The target is a VRR-NUC domain-containing protein from Dhillonvirus, possibly just one domain of it.

Target sequence: MTPEGKIQSHLMKLVKAVGGFCRKVAWEGRAGAPDLIIIINGKIVFVEVKRPGGKPKPHQVREHERMARRGADVRVIDNIADCDLLVAELVA

Starting nanobody, numbered sequentially rather than by an antibody scheme: QVQLVESGGGLVQAGGSLRLSCAASGFTGPVWRMEWYRQAPGKEREGVAGINFDGHGTRYADSVKGRFTISRDNAKNTVYLQMNSLKPEDTAVYYCNVELAGPRDTFVNYWGQGTQVTVSA

In silico complex, binder last:
Amino acid sequence: MTPEGKIQSHLMKLVKAVGGFCRKVAWEGRAGAPDLIIIINGKIVFVEVKRPGGKPKPHQVREHERMARRGADVRVIDNIADCDLLVAELVA
Amino acid sequence: QVQLVESGGGLVQAGGSLRLSCAASGFTGPVWRMEWYRQAPGKEREGVAGINFDGHGTRYADSVKGRFTISRDNAKNTVYLQMNSLKPEDTAVYYCNVELAGPRDTFVNYWGQGTQVTVSA
Repeated sequence: MTPEGKIQSHLMKLVKAVGGFCRKVAWEGRAGAPDLIIIINGKIVFVEVKRPGGKPKPHQVREHERMARRGADVRVIDNIADCDLLVAELVA
Repeated sequence: QVQLVESGGGLVQAGGSLRLSCAASGFTGPVWRMEWYRQAPGKEREGVAGINFDGHGTRYADSVKGRFTISRDNAKNTVYLQMNSLKPEDTAVYYCNVELAGPRDTFVNYWGQGTQVTVSA
């Protein structure tokens, strides 16, 4: 399993453990949307997981910004601690 | 045209605090990341703290963890560096860097002119 895959798997397990909803999403149309949708307590967050120290490609940044401009909560996560922080934030 | 203006530097005694600001304008695309760097005399420029577009993904150099806090205000396109418990070894010129999503799927970096921070013993 890749470093990115380990982080993604950890996040998905955390979401399940707190009774949340998490799915990988196949987007049609423009490339660059985040891979994951997370729903916990009525809060919807779109998450792109990267390997440690990784960053999205510029076209992903552009698509993330388009979504954020319309009020979407879009996050990039590249480590286990930030997975924990995100889920803690959403369950609070 | 992209402009980055740093402010908040100065002379402070050890143990003191300063807050740096970097106001950014003129962007032609979305910003991925805003960072603070510093360069002491005779040394290479080093990363100090960074924050992602979403206000998360914060990173700190080991030498400043627990003492410095980065934050950003997207409405003002401004990044801040709160520096507490300052030490003489923090003396440096502090630079703001913005990483922008550019053409042909590349990133473009812009740098400010720098602001001097001097910490006296």

Every structure and every effect on binding described here comes from computation, with no experiment behind it.

The first step introduces Pro30 to Arg and Thr106 to Glu into the binder, which decreases its predicted affinity. Pro30, in CDR1, rests against Val61, Arg62 and Glu65 on a target helix, while arginine reaches only Arg62, a residue of like charge. Position 106, in CDR3, just grazes the target's Pro58 either way. Losing the proline's compact fit is the likelier cause, though the swaps are not separated.

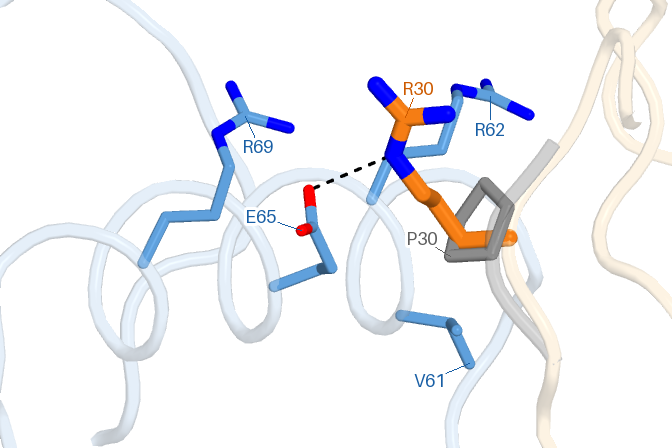
Pro30 to Arg near Val61, Arg62, Glu65 and Arg69, with the old side chain gray, the new one orange and target residues blue. Dashes in these pictures mark polar contacts in a single prediction; the description keeps to bonds found in a majority of the models.

Against the incumbent, still the starting design, Val31 to Thr with Asp54 to Asn likely loses on binding. Asp54, in CDR2, lies against the target's Arg75 and hydrogen-bonds to the backbone of Val76. Asparagine bonds to the Val74 backbone instead and leaves Arg75, perhaps because it lacks the complementary charge. Thr31 in CDR1 only brushes the target's Val61, and a new contact between binder Phe107 and target Lys57 does not rescue the pair.

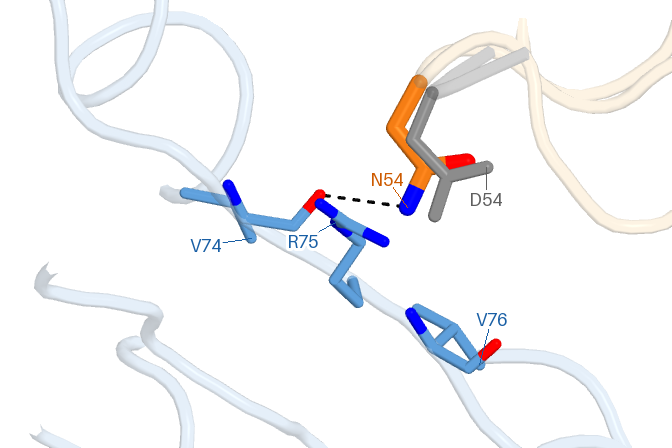
Asp54 to Asn beside the target's Val74, Arg75 and Val76.

Next is Phe107 to Gly, which hurts predicted binding badly. This CDR3 ring covers the target's Lys55, Pro58 and Val61, and the variant has no reliable bound arrangement. Glycine removes that hydrophobic surface and probably loosens the loop as well.

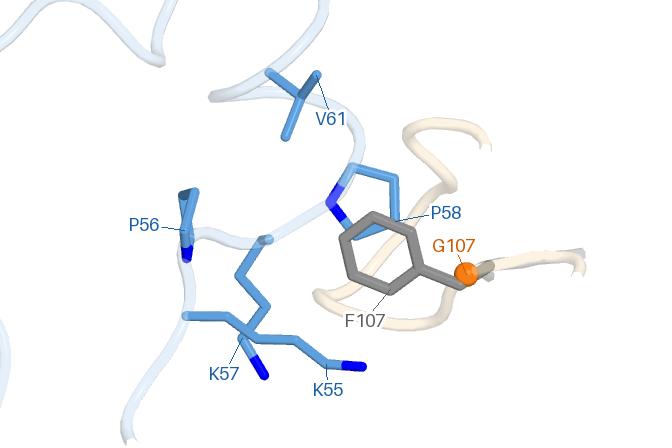
Phe107 to Gly, laid onto the incumbent's pose, with target Lys55, Pro58 and Val61.

Introducing Asp54 to Asn together with Ala101 to Leu sharply lowers the expected affinity. Ala101, in CDR3, nestles against the target's Pro58 and Val61, where leucine may be too bulky. The complex cannot be modelled with confidence, however, and Asp54's hold on the target's Arg75 is also at stake, so the blame stays shared.

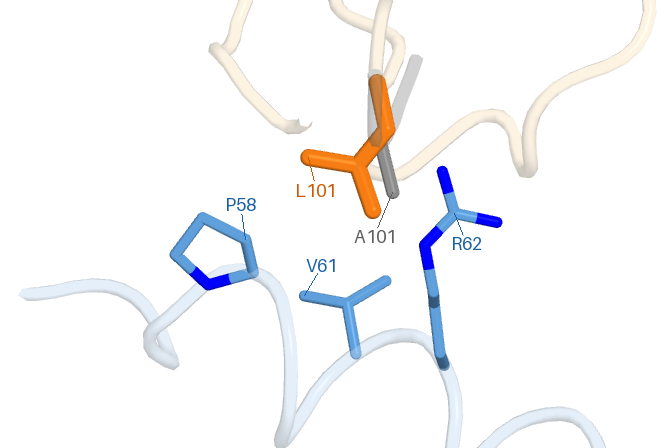
Ala101 to Leu beside the target's Pro58, Val61 and Arg62.

Thr106 to Ser plus Val108 to Ile likely ties with the incumbent on binding, and neither is kept. Serine skims the target's Pro58 as threonine does, and position 108 makes no lasting contact with either side chain. These are conservative swaps at the fringe of CDR3, so little changes.

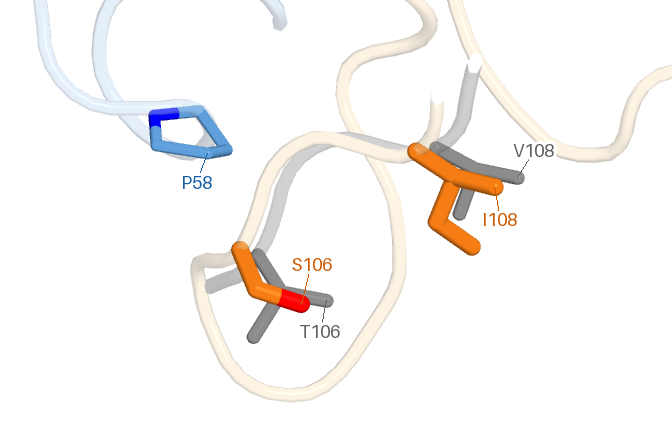
Thr106 to Ser and Val108 to Ile, with the target's Pro58.

The following step, Asp105 to Leu with Phe107 to Glu, does heavy damage to predicted binding. Asp105, in CDR3, sits against the target's Pro58 and His59, hydrogen-bonds to the His59 backbone and side chain, and forms a salt bridge with Arg62. Leucine's side chain can make none of those polar interactions, while glutamate brings charge to the greasy patch under Phe107. No dependable pose emerges, and either swap could be responsible.

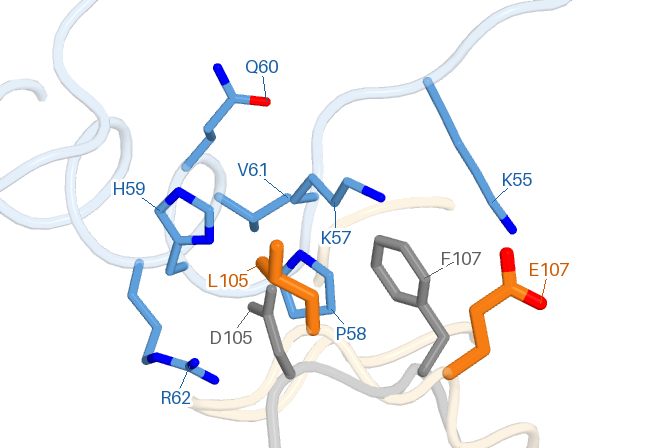
Asp105 to Leu and Phe107 to Glu, laid onto the incumbent's pose, near target Lys55, Pro58, His59, Val61 and Arg62.

Putting Asn52 to Gly and Gly102 to Tyr into the binder greatly decreases its computed affinity. Asn52, in CDR2, has only a glancing contact with the target's Val76, whereas the backbone of Gly102 in CDR3 hydrogen-bonds to the target's Arg62. A large ring might crowd that turn, or the new glycine might slacken CDR2. With the variant's placement uncertain, the contacts cannot decide.

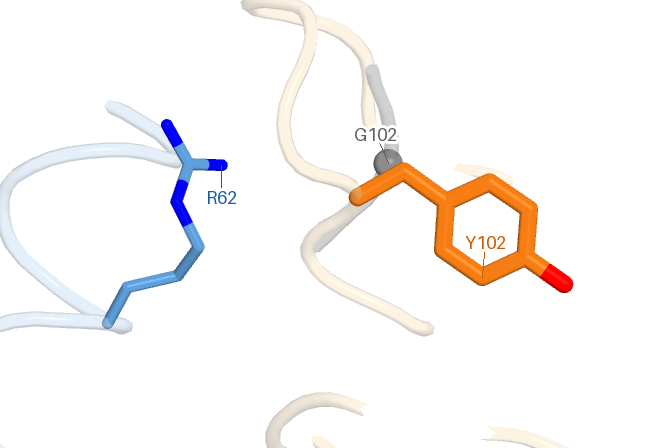
Gly102 to Tyr next to the target's Arg62.

Compared with the incumbent, Gly102 to Arg with Phe107 to Leu likely loses on binding by a wide margin. Again there is no trustworthy complex to inspect. Arginine puts a long, positive side chain where the loop meets the target's Arg62. Leucine stays hydrophobic but lacks the flat face that Phe107 presents to the target's Pro58, so both are plausible liabilities.

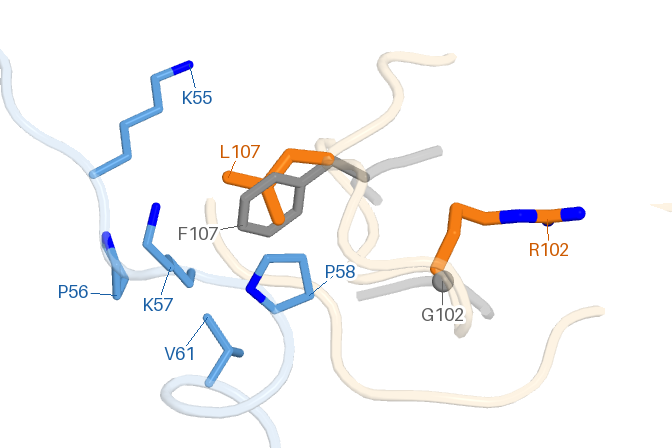
Phe107 to Leu and Gly102 to Arg, with target Lys55, Pro58 and Val61.

Then comes Asp54 to Asn with Phe107 to Gln, which strongly hurts modelled binding and leaves the docking unresolved. The pair removes both the negative charge beside the target's Arg75 and the ring over its Pro58 and Val61. Flexible, polar glutamine is probably a poor substitute for that ring, though its effect is not isolated.

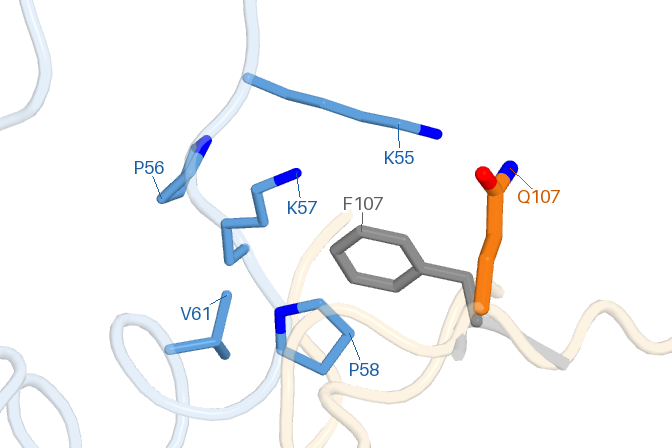
Phe107 to Gln, laid onto the incumbent's pose, near target Lys55, Pro58 and Val61.

Introducing Glu99 to Lys alone causes a large drop in predicted affinity. Glu99, in CDR3, forms a salt bridge with the target's Lys55, and the variant finds no convincing way to sit on the target. Reversing the charge presumably turns that attraction into repulsion.

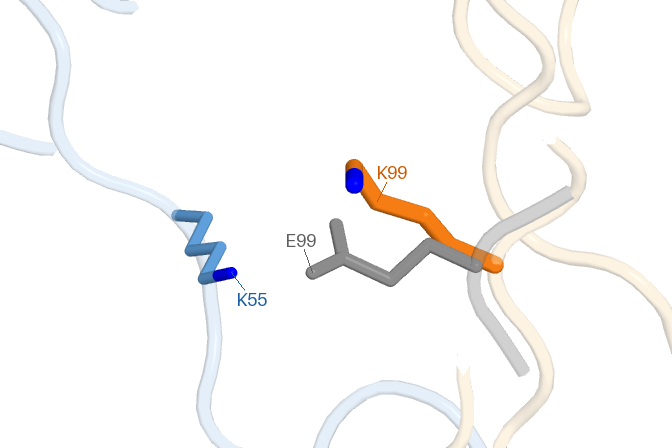
Glu99 to Lys, laid onto the incumbent's pose, with the target's Lys55.

Against the incumbent, Asp54 to Ser with Asp105 to Arg likely loses heavily on binding. Ser54 only grazes the target's Val74 and Arg75, without the backbone bond to Val76. Arg105 gives up the interactions with the target's His59 and Arg62 and hardly reaches Pro58. Binder Phe53 also slips off target Ala68. Each aspartate faces a target arginine, so losing negative charge at both sites is a reasonable explanation.

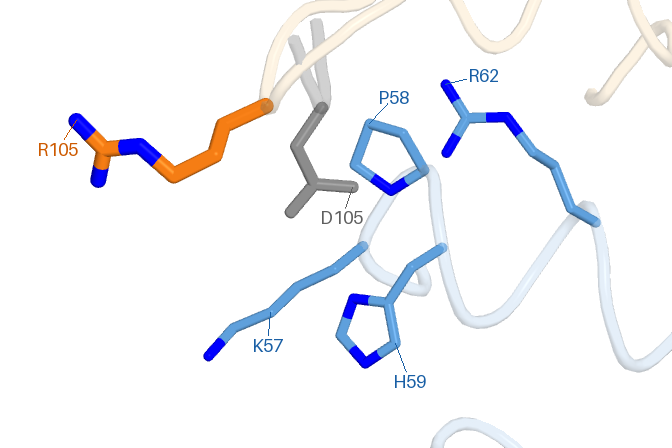
Asp105 to Arg near the target's Lys57, Pro58, His59 and Arg62.

The next pair is Gly102 to Ser and Phe107 to Tyr, which helps predicted binding and becomes the incumbent. Tyrosine keeps a ring against the target's Lys55 and Pro58, loses the Val61 contact, and gains a hydrogen bond to the Pro56 backbone, presumably through its hydroxyl. Ser102 drops glycine's bond to the target's Arg62, but that arginine now meets binder Pro103 and bonds to the backbone of binder Thr28. The salt bridge from binder Arg59 to target Asp78 disappears. Tyrosine's added bond is an appealing explanation, but serine may contribute by reshaping the loop.

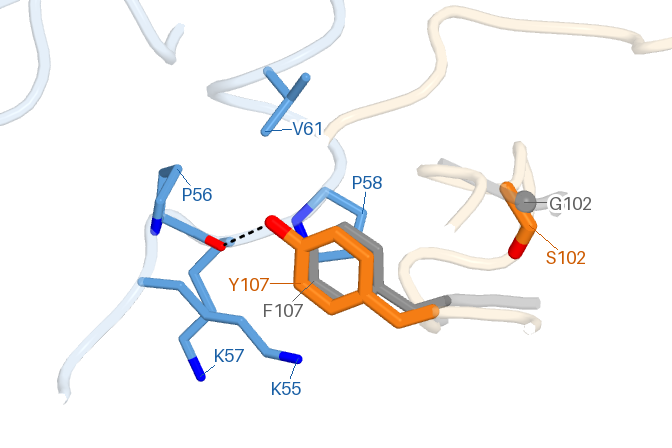
Phe107 to Tyr and Gly102 to Ser, with target Lys55, Pro56, Pro58 and Val61.

Adding Pro30 to Gly and Glu99 to Asp to this design steeply decreases its expected affinity, and no credible pose remains. Glycine removes the ring that leans on the target's Val61, Arg62 and Glu65, and makes CDR1 more flexible. Aspartate keeps the charge but is a methylene shorter, so it may fall short of the target's Lys55. Their separate effects are unknown.

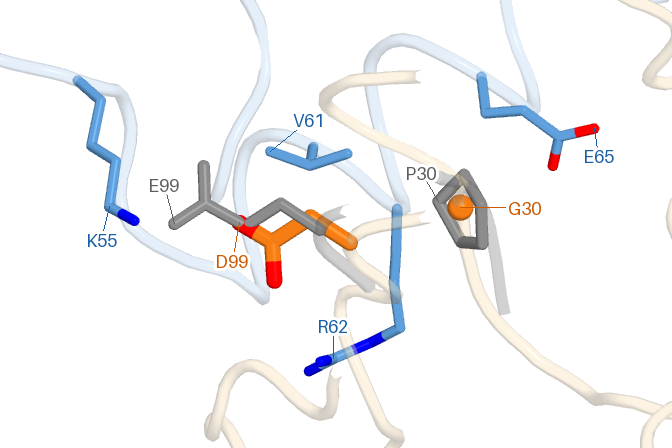
Pro30 to Gly and Glu99 to Asp, with target Lys55, Val61, Arg62 and Glu65.

Set against the incumbent, Thr28 to Glu likely wins on binding, and it is carried forward. The contacts do not explain why: this CDR1 position loses its backbone hydrogen bond to the target's Arg62, and glutamate scarcely touches that residue. Longer-range attraction to the arginine is possible, but no salt bridge appears.

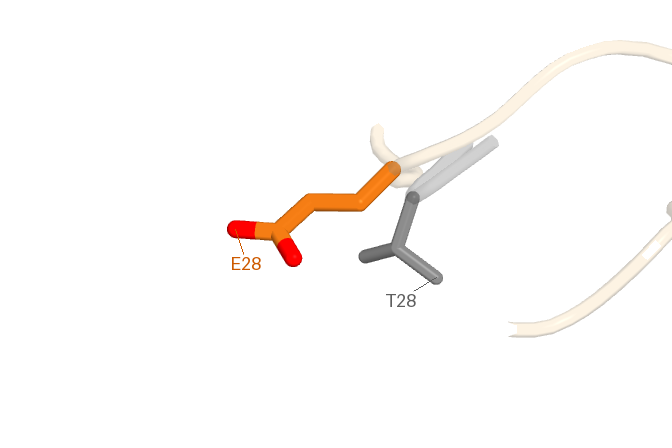
Thr28 to Glu, with no target residue near enough to be drawn.

Tyr107 to Asp comes next and severely hurts predicted binding, leaving the complex poorly defined. Aspartate has no ring to lay against the target's Lys55 and Pro58, and is probably too short to reach the Pro56 backbone. Even with a lysine nearby, negative charge seems no replacement for aromatic surface.

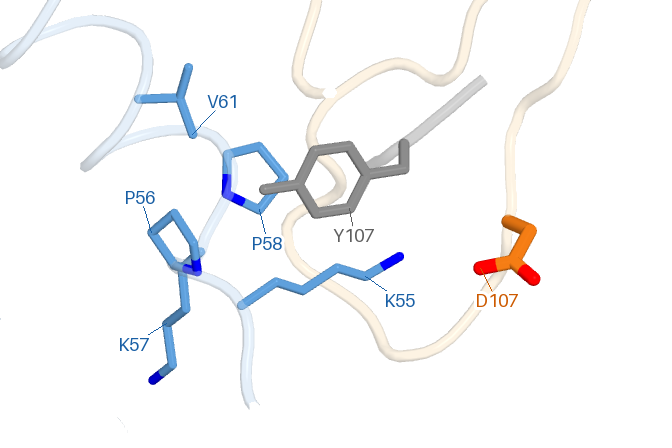
Tyr107 to Asp, laid onto the incumbent's pose, near target Lys55, Pro56 and Pro58.

Introducing Phe53 to Lys greatly reduces the computed affinity. In the incumbent, this CDR2 ring lies along the target's His64, Glu65 and Ala68. Lysine gains a salt bridge to Glu65 but loses the other helix contacts, and binder Asp54 and His56 both let go of the target's Arg75. The ring apparently helps seat the whole loop, which an exposed charge pair cannot make up for.

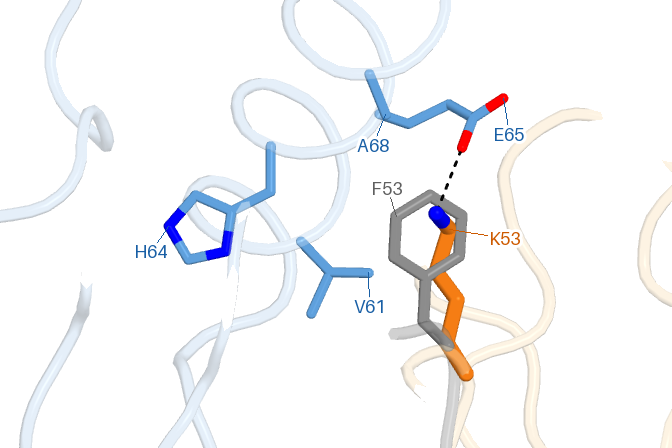
Phe53 to Lys beside the target's His64, Glu65 and Ala68.

The best design overall carries Thr28 to Glu, Gly102 to Ser and Phe107 to Tyr. It is predicted to bind far better than the start, with moderate confidence in the modelled interface.

Final sequence: QVQLVESGGGLVQAGGSLRLSCAASGFEGPVWRMEWYRQAPGKEREGVAGINFDGHGTRYADSVKGRFTISRDNAKNTVYLQMNSLKPEDTAVYYCNVELASPRDTYVNYWGQGTQVTVSA

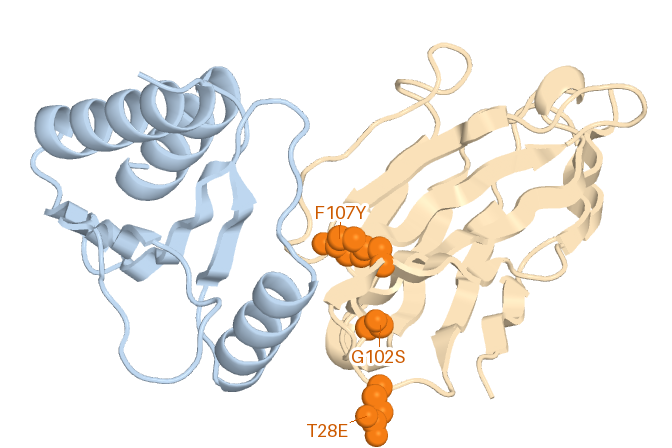
The final complex, with the target pale blue, the binder pale orange and the changed side chains as orange spheres.

For this target, the predictions favor aromatic rings at binder positions 107 and 53. The first covers the target's Lys55 and Pro58, with tyrosine also reaching the Pro56 backbone, and the second lies along the helix from His64 to Ala68. They also favor acidic residues: Glu99 opposite the target's Lys55, Asp54 by its Arg75 and Val76, and Asp105 at its His59. Glu28 helps for less clear reasons. The single swaps give the firmest evidence, at positions 28, 53, 99 and 107.

Compact residues appear to suit the surface around the target's Val61 and Arg62, namely binder Pro30, Ala101 and Ser102, although these positions were only changed in pairs. Binder Trp32, against the target's Lys55, Pro56, Val61 and Val76, and binder His56, bonded to its Arg75, also carry the interface but were never varied. The predictions argue against replacing the rings with nonaromatic side chains, removing the acids, adding bulk at 101 or 102, and placing positive charge opposite the target's lysines and arginines.